# Minibinder design review: an Hpt domain-containing protein from Gillisia hiemivivida

Target sequence: MIFLENILFHHLKKKEIETAPIATNSLHFDKQELMDKLEGDEEAYAELMEMVKANLIDIQNKLDLAIEAEEIEDVRKVAHALKGSSLNCCFYVLKDLSLSLEHIDTHDKSVLLSRNNDIKKEIQIVLELI

Starting binder sequence: QLSRRIVSISYEADGKERTLTRARARIRRRKDGDLVLILFYLYEDDDDDDDDFDYFQLGRIDITSGGKATLTFLEDEKESYDVDVDLEELLQ

Predicted complex (target, then binder):
């Protein structure tokens, strides 16, 4: 029997993610940190990266659709999902971009499209690194 | 080292049973004889009938020689949860 309270209620340390000026490097992918989490298992890494590629492409498609529909709450939900995947996989630039989009207050479509373009460029960088 | 697809892991959250159905696990034995499963699964973070916005979750199950299995989510390792694992199914 599992109680998964930590993942259902944003059990990430909210303040260190949302409000603190976190002095994170604009690190595209901390592979060593991820490998440490995987206890050095290269085959687990290869399987994980196949799943991550599909997830990032799916997220990118869903973000496009949410912005086209001008549904700001869907944009925020997709950004939240991108932040979750980024934190789990140590994609720190992508995490910063997704966090910024998650907290966006504007409905200005040109701003949303600009942020989407930044995210697409970063996803491409990550895909080349993994 | 064994690669297994775990079809489901059931757990209780908010008084409700939940099932993770898309997990993958990799099994290895540590030098002290314990088994470790590294889990990869997509977490569904929307409870409405809206489209799912899946994100990736990493977990680890540690299984001692006495058979106790403990799940830890690698995003935040502060808490662990007892789980039941069918070793015969995993090791087939």
């Amino acid at each position: 029997m599992i109680f998964l309270e930590n993942i259902l209620f944003h059990h990430l340390k909210k303040k260190e993610i949302e409000t603190a000026p976190i002095a994170t490097n604009s690190l595209h992918f901390d592979k060593q940190e991820l490998m440490d989490k995987l206890e050095g298992d290269e085959e687990a890494y290869a399987e994980l990266m196949e799943m991550v590629k599909a997830n990032l492409i799916d997220i990118q498609n869903k973000l496009d659709l949410a912005i086209e529909a001008e549904e700001i709450e869907d944009v925020r939900k997709v950004a939240h999902a991108l932040k979750g995947s980024s934190l789990n996989c140590c994609f720190y630039v992508l995490k910063d971009l997704s966090l910024s989009l998650e907290h966006i207050d504007t409905h200005d479509k040109s701003v949303l499209l600009s942020r989407n373009n930044d995210i697409k460029k970063e996803i491409q960088i990550v895909l080349e690194l993994i | 080292q064994l690669s297994r697809r775990i079809v489901s892991i059931s757990y209780e959250a908010d008084g409700k049973e939940r099932t993770l159905t898309r997990a993958r696990a990799r099994i290895r034995r540590r030098k002290d004889g314990d088994l470790v499963l590294i889990l990869f699964y997509l977490y569904e973070d929307d409870d409405d009938d809206d489209d799912d916005f899946d994100y990736f979750q990493l977990g680890r199950i540690d299984i001692t020689s006495g058979g106790k299995a403990t799940l830890t989510f690698l995003e935040d390792e502060k808490e662990s949860y007892d789980v039941d694992v069918d070793l015969e199914e995993l090791l087939q």

The site on this Hpt domain-containing protein was mostly helical. Target Leu48, Met51 and Val52 formed a hydrophobic patch, bordered by Asn55, Ser85 and Asn88. To one side lay target Lys37 and an acidic stretch of Glu39, Asp41, Glu43 and Glu47. The 92-residue binder met this surface mainly with its second, third and fourth strands and nearby loops. All structures and effects on binding described here were computed predictions, not measurements.

## The acidic stretch and its neighbours

Round 1 swapped binder arginine 26 to glutamine. The arginine, on the second strand, had formed salt bridges with target Asp41 and Glu43 and touched Ala44. The swap was predicted to be neutral and was not kept. Gln26 retained only the Ala44 contact, but binder Arg28 picked up target Asp41, which may have compensated.

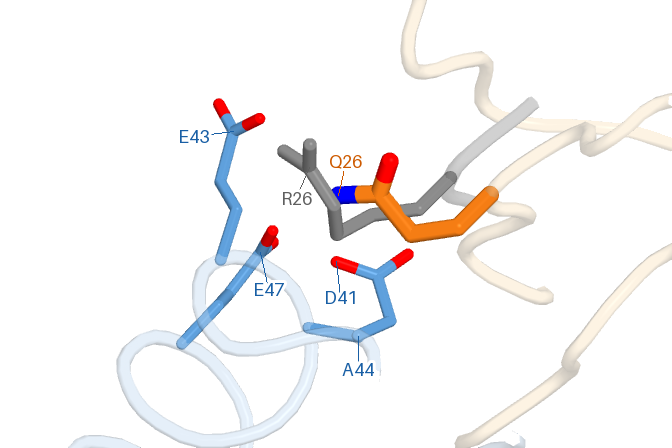
Arginine 26 to glutamine near target Asp41, Glu43, Ala44 and Glu47, with the old side chain gray, the new one orange and target residues blue. Throughout, dashed lines are the polar contacts of just the one model drawn; the text goes by what most predictions agree on, which may be fewer bonds.

Round 2 combined valine 36 to arginine, on the third strand, with leucine 74 to tyrosine, in a loop. The valine had only grazed target Glu39, and the leucine had rested on target Lys37. The pair ranked higher and became the parent. Arg36 formed a salt bridge with Glu39, while Tyr74 lay against Lys37 and hydrogen-bonded to its backbone. Either addition could have helped.

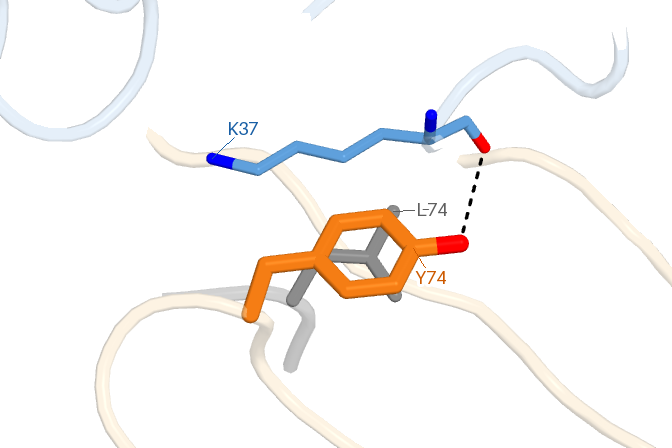
Leucine 74 to tyrosine beside target Lys37.

In round 3, arginine 36 to lysine altered that bridge to target Glu39, and glutamate 75 to aspartate shortened a loop residue just within reach of target Asn88. The variant underperformed in silico. Lys36 kept the bridge and Asp75 hydrogen-bonded to Asn88, but binder Arg30 lost its own bridge to Glu39, a possible cause of the drop.

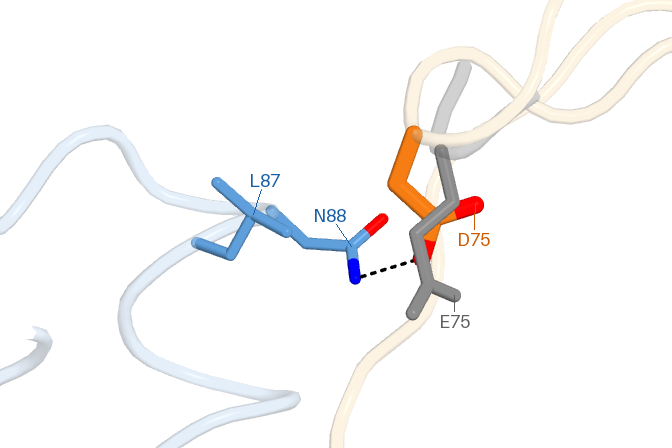
Glutamate 75 to aspartate beside target Leu87 and Asn88.

## The hydrophobic patch

Round 4 changed phenylalanine 56 to isoleucine on the fourth strand. The ring had covered target Leu48, Met51 and Val52, while its backbone hydrogen-bonded to Ser85 and Asn88. The result was a predicted gain, and this design became the parent. Ile56 kept both bonds and contacted target Met51, Val52, Asn55, Ser85 and Cys89. A compact, beta-branched side chain suits a strand and probably fitted this hollow more closely.

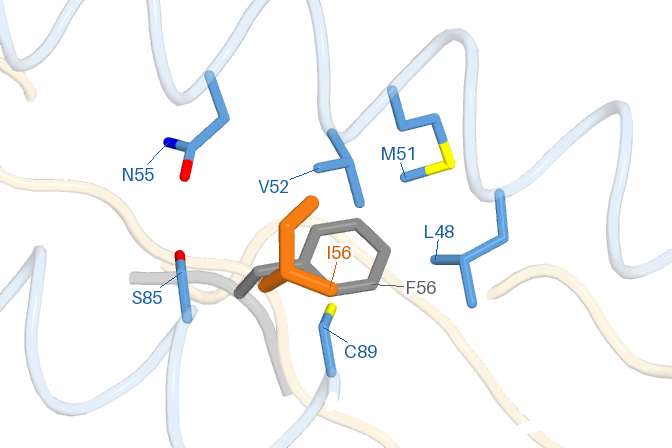
Phenylalanine 56 to isoleucine among target Leu48, Met51, Val52, Asn55, Ser85 and Cys89.

Round 5 paired isoleucine 56 to leucine, in that same hollow, with phenylalanine 40 to leucine, where the ring had spanned target Ala44, Glu47, Leu48 and Met51. It ranked lower than the parent. Leu40 no longer reached Ala44, and Leu56 lost its packing against target Ser85 and Cys89. Looser packing at either position may have been responsible.

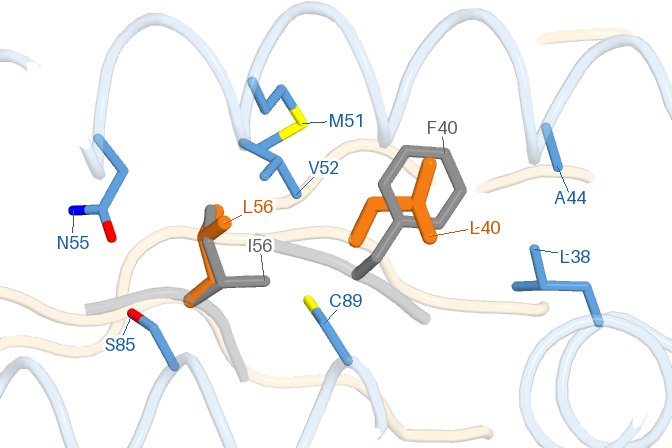
Isoleucine 56 to leucine and phenylalanine 40 to leucine, with target Ala44, Met51, Val52, Ser85 and Cys89.

## The loops and the fourth strand

Round 6 returned tyrosine 74 to leucine. In this parent, the tyrosine lay against target Lys37 without the earlier hydrogen bond. The reversal was predicted to be deleterious. Leu74 also touched Lys37, so the contacts did not explain the difference, although a broad ring may cover a lysine's aliphatic stem better.

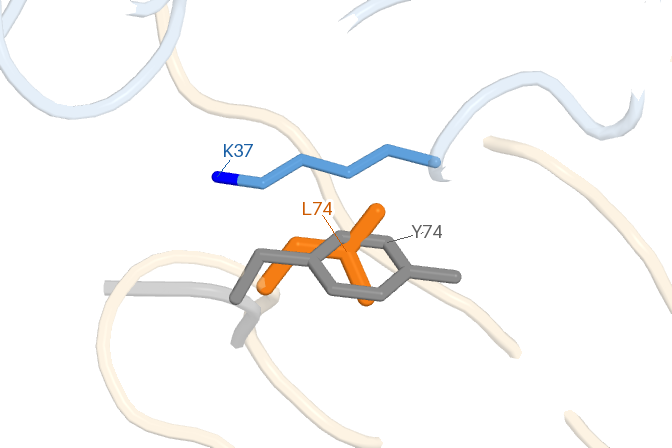
Tyrosine 74 to leucine next to target Lys37.

Round 7 made two loop swaps, aspartate 54 to histidine and glutamate 75 to glycine. The aspartate's backbone had hydrogen-bonded to target Asn55, and the glutamate to target Asn88. A predicted loss followed. His54 kept the backbone bond, but Gly75 only brushed target Leu87 and Asn88, and the binder shifted on the site. The missing glutamate bond or a more flexible loop could have contributed.

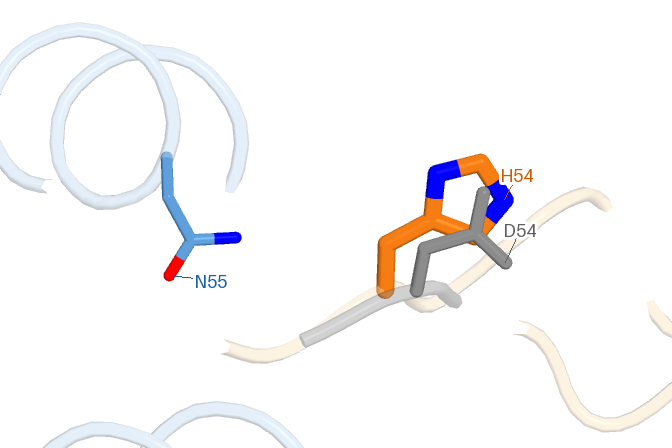
Aspartate 54 to histidine near target Asn55, with the old binder overlaid on the new pose.

Round 8 swapped leucine 58 to isoleucine. This fourth-strand leucine had touched target Lys37 and Leu48 and made a backbone hydrogen bond to Asn88. The variant ranked far lower and could not be placed reliably on the target. Since the two side chains are the same size, the position probably depended on shape, with little room for a branch near the backbone.

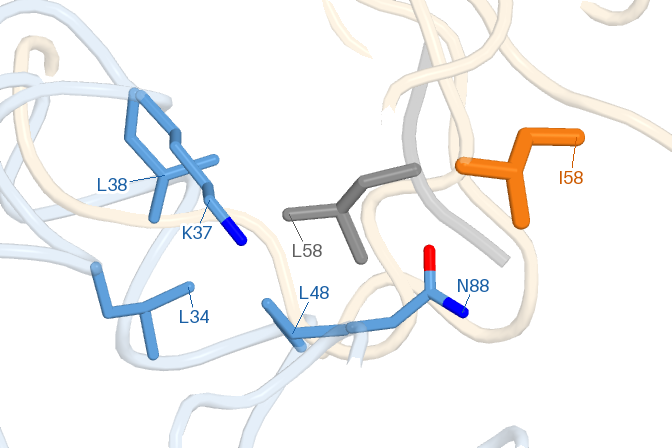
Leucine 58 to isoleucine, overlaid on the parent's pose, among target Leu34, Lys37, Leu38, Leu48 and Asn88.

Round 9 joined aspartate 54 to asparagine with tyrosine 74 to leucine, at the positions contacting target Asn55 and Lys37, respectively. The pair underperformed in silico, though both contacts survived. Leu74 alone had already ranked lower, so the asparagine need not have contributed.

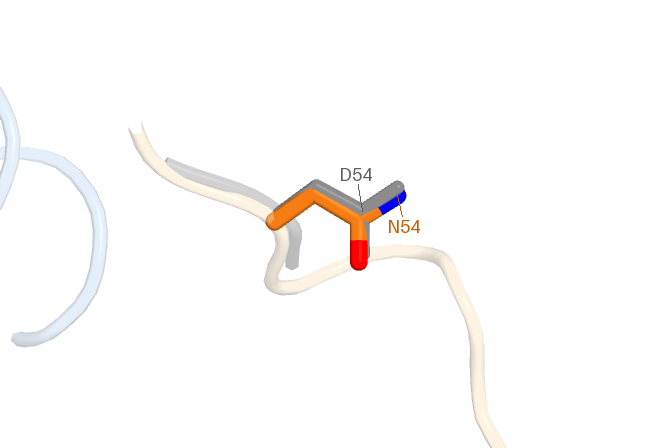
Aspartate 54 to asparagine, with no target residue close enough to be drawn.

## The sheet facing target Glu39

Round 10 brought arginine 28 to asparagine and tyrosine 41 to leucine. The arginine had formed a salt bridge with target Glu39, while the tyrosine had scarcely reached target Met51. This was a predicted loss. Asn28 offered a hydrogen bond in place of the bridge, and Leu41 stayed marginal. Weaker charge pairing was a plausible cause, though the tyrosine may also have mattered.

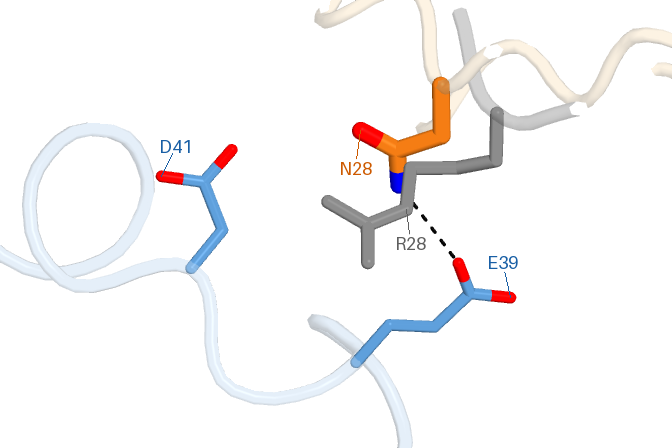
Arginine 28 to asparagine beside target Glu39 and Asp41.

Round 11 changed arginine 26 to glutamine and arginine 28 to leucine. In the parent, Arg26 bridged to target Asp41 and Glu47, and Arg28 to target Glu39. The design ranked lower. Gln26 hydrogen-bonded to Asp41 and Leu28 leaned on Glu39, but neither could pair charges. As Gln26 had been neutral in an earlier background, the loss of Arg28 seemed the likelier cause.

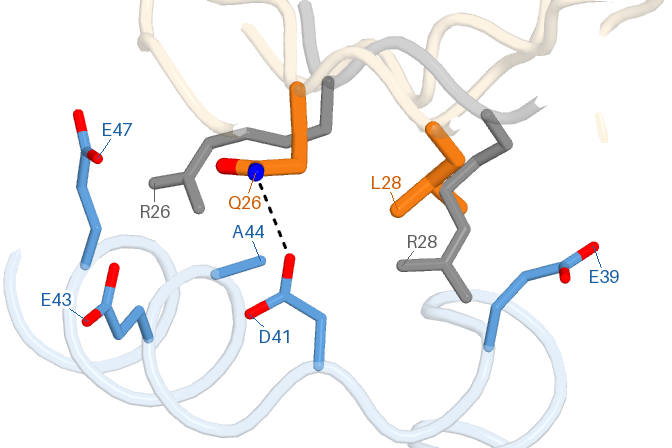
Arginine 26 to glutamine and arginine 28 to leucine, facing target Glu39, Asp41, Glu43, Ala44 and Glu47.

## The rim at target Lys77

Round 12 swapped phenylalanine 53 to aspartate in a binder loop, where the ring had lain on target Asp74, Lys77 and Val78. The ranking was essentially unchanged, and the parent was retained. Asp53 touched only Lys77, suggesting that the ring's wider contact had added little.

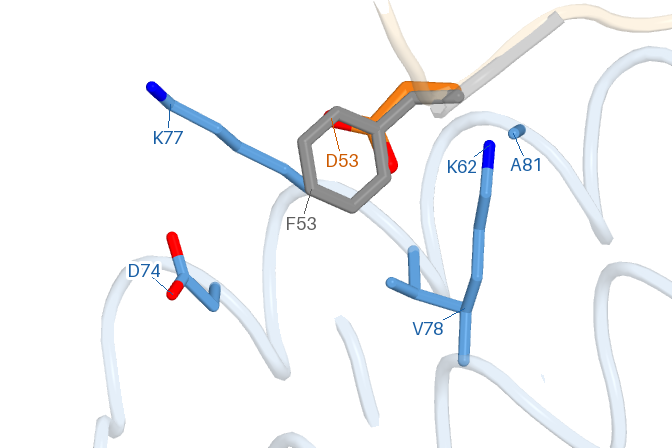
Phenylalanine 53 to aspartate near target Lys62, Asp74, Lys77, Val78 and Ala81.

## The centre of the site and its flanks

Round 13 combined arginine 4 to valine with isoleucine 56 to serine. The first-strand arginine had been at the fringe of target Glu47, while the isoleucine had filled the hollow by target Met51, Val52 and Cys89. The predicted loss was large. Val4 touched Glu47, and Ser56 kept the backbone bonds and added a hydrogen bond to target Ser85. Its hydrophobic packing was gone, however, which was probably the main cost, although the swaps were not tested separately.

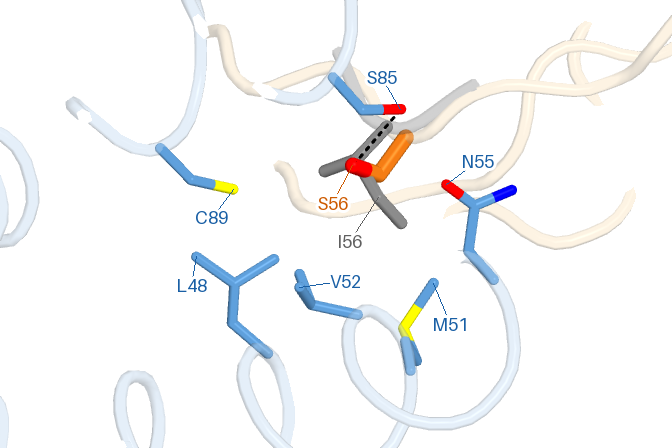
Isoleucine 56 to serine among target Leu48, Met51, Val52, Asn55, Ser85 and Cys89.

Round 14 changed tyrosine 55 to histidine and isoleucine 56 to proline. The tyrosine had covered target Ala81, Gly84 and Ser85, next to the isoleucine's hollow. The variant ranked far below the parent, and no dependable arrangement of the complex emerged. Proline lacks a backbone amide hydrogen and may have disrupted the strand, while histidine offered a smaller, more polar ring.

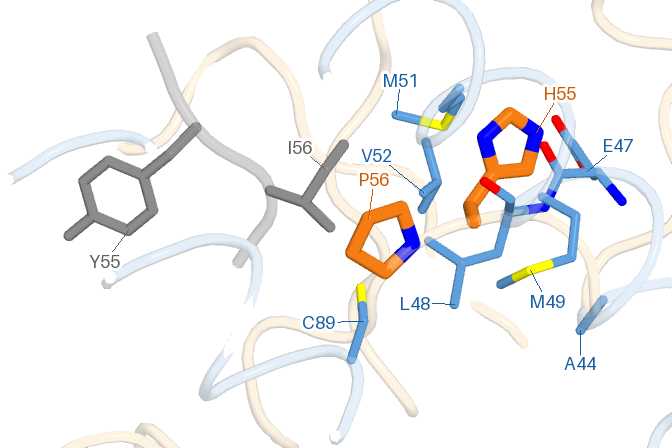
Isoleucine 56 to proline and tyrosine 55 to histidine, overlaid on the parent's pose, near target Leu48, Met51, Val52 and Cys89.

Round 15 swapped tyrosine 74 to histidine and glutamate 75 to asparagine, the loop residues that had engaged target Lys37 and Asn88. Together they were predicted to be strongly deleterious. His74 made no consistent contact, Asn75 lay against target Asn55, and binder Arg28 lost target Glu39. Such scattered changes suggested that this loop helped to orient the binder.

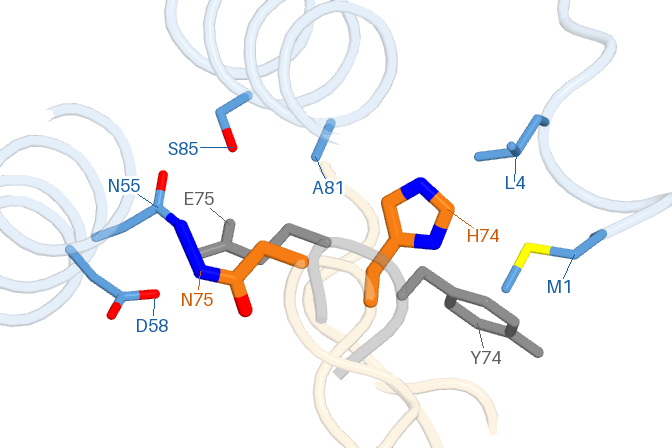
Glutamate 75 to asparagine and tyrosine 74 to histidine, with the old binder overlaid on the new pose, near target Asn55, Asp58, Ala81 and Ser85.

Round 16 paired isoleucine 56 to proline, in the central hollow, with tyrosine 81 to asparagine, a loop position with no lasting target contact. It underperformed by a wide margin in silico. Pro56 kept only a contact with target Asn55 and the backbone bond to Asn88, while binder Asn81 remained unengaged. Lost packing and the missing bond to target Ser85 were the likely reasons, though an effect of Asn81 on the fold could not be excluded.

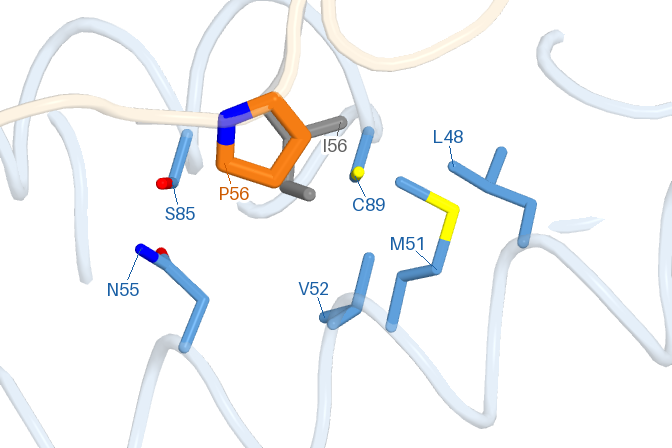
Isoleucine 56 to proline among target Leu48, Met51, Val52, Asn55, Ser85 and Cys89.

Round 17 combined arginine 26 to phenylalanine with phenylalanine 53 to aspartate. The arginine had bridged to target Asp41 and Glu47 and touched Ala44, and the loop's ring had covered target Asp74, Lys77 and Val78. The pair outperformed the parent in silico and was kept. Phe26 lay across target Glu43, Ala44 and Glu47, binder Arg28 took over the bridge to Asp41, and binder Asp53 touched Lys77. Because Asp53 alone had been neutral, the gain pointed to Phe26, whose ring probably suited the alanine and the glutamates' aliphatic stems.

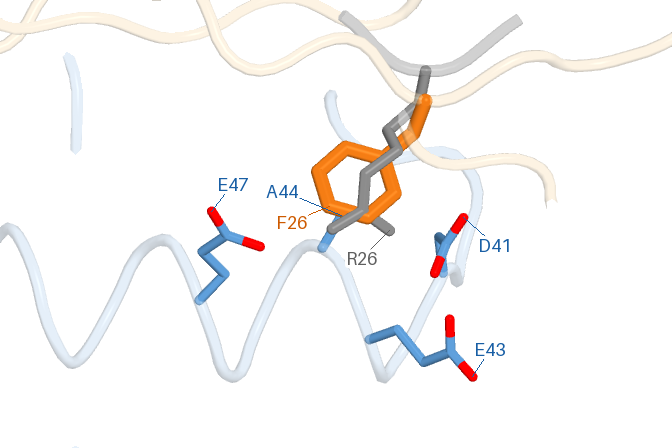
Arginine 26 to phenylalanine beside target Asp41, Glu43, Ala44 and Glu47.

## The whole interface

The best design came from round 17 and ranked far higher than the start, with a confidently predicted interface. It carried Phe26, Arg36, Asp53, Ile56 and Tyr74.

Final binder sequence: QLSRRIVSISYEADGKERTLTRARAFIRRRKDGDLRLILFYLYEDDDDDDDDDDYIQLGRIDITSGGKATLTFYEDEKESYDVDVDLEELLQ

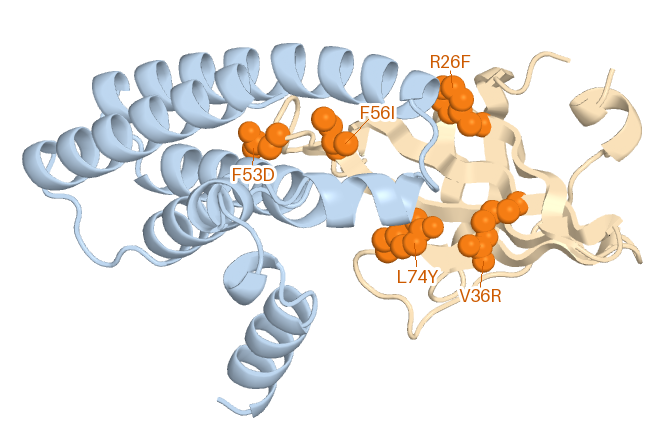
The final complex, with the target pale blue, the binder pale orange and side chains that differ from the start as orange spheres.

The predictions favored a binder strand whose backbone hydrogen-bonded to target Ser85 and Asn88, with isoleucine at binder position 56 and leucine at 58. Binder Phe40 and Tyr55 extended that packing, though neither was varied alone. Around the centre, they favored arginines at 28, 30 and 36 facing target Glu39, an aromatic ring at 26 over target Ala44, and tyrosine at 74 against target Lys37. Every variant that replaced binder Glu75, the partner of target Asn88, ranked lower, but each also carried a second swap. Binder position 53 accepted either phenylalanine or aspartate.

The predictions argued against serine or proline at binder position 56, isoleucine at 58, smaller side chains at 74, and removing positive charge opposite target Glu39.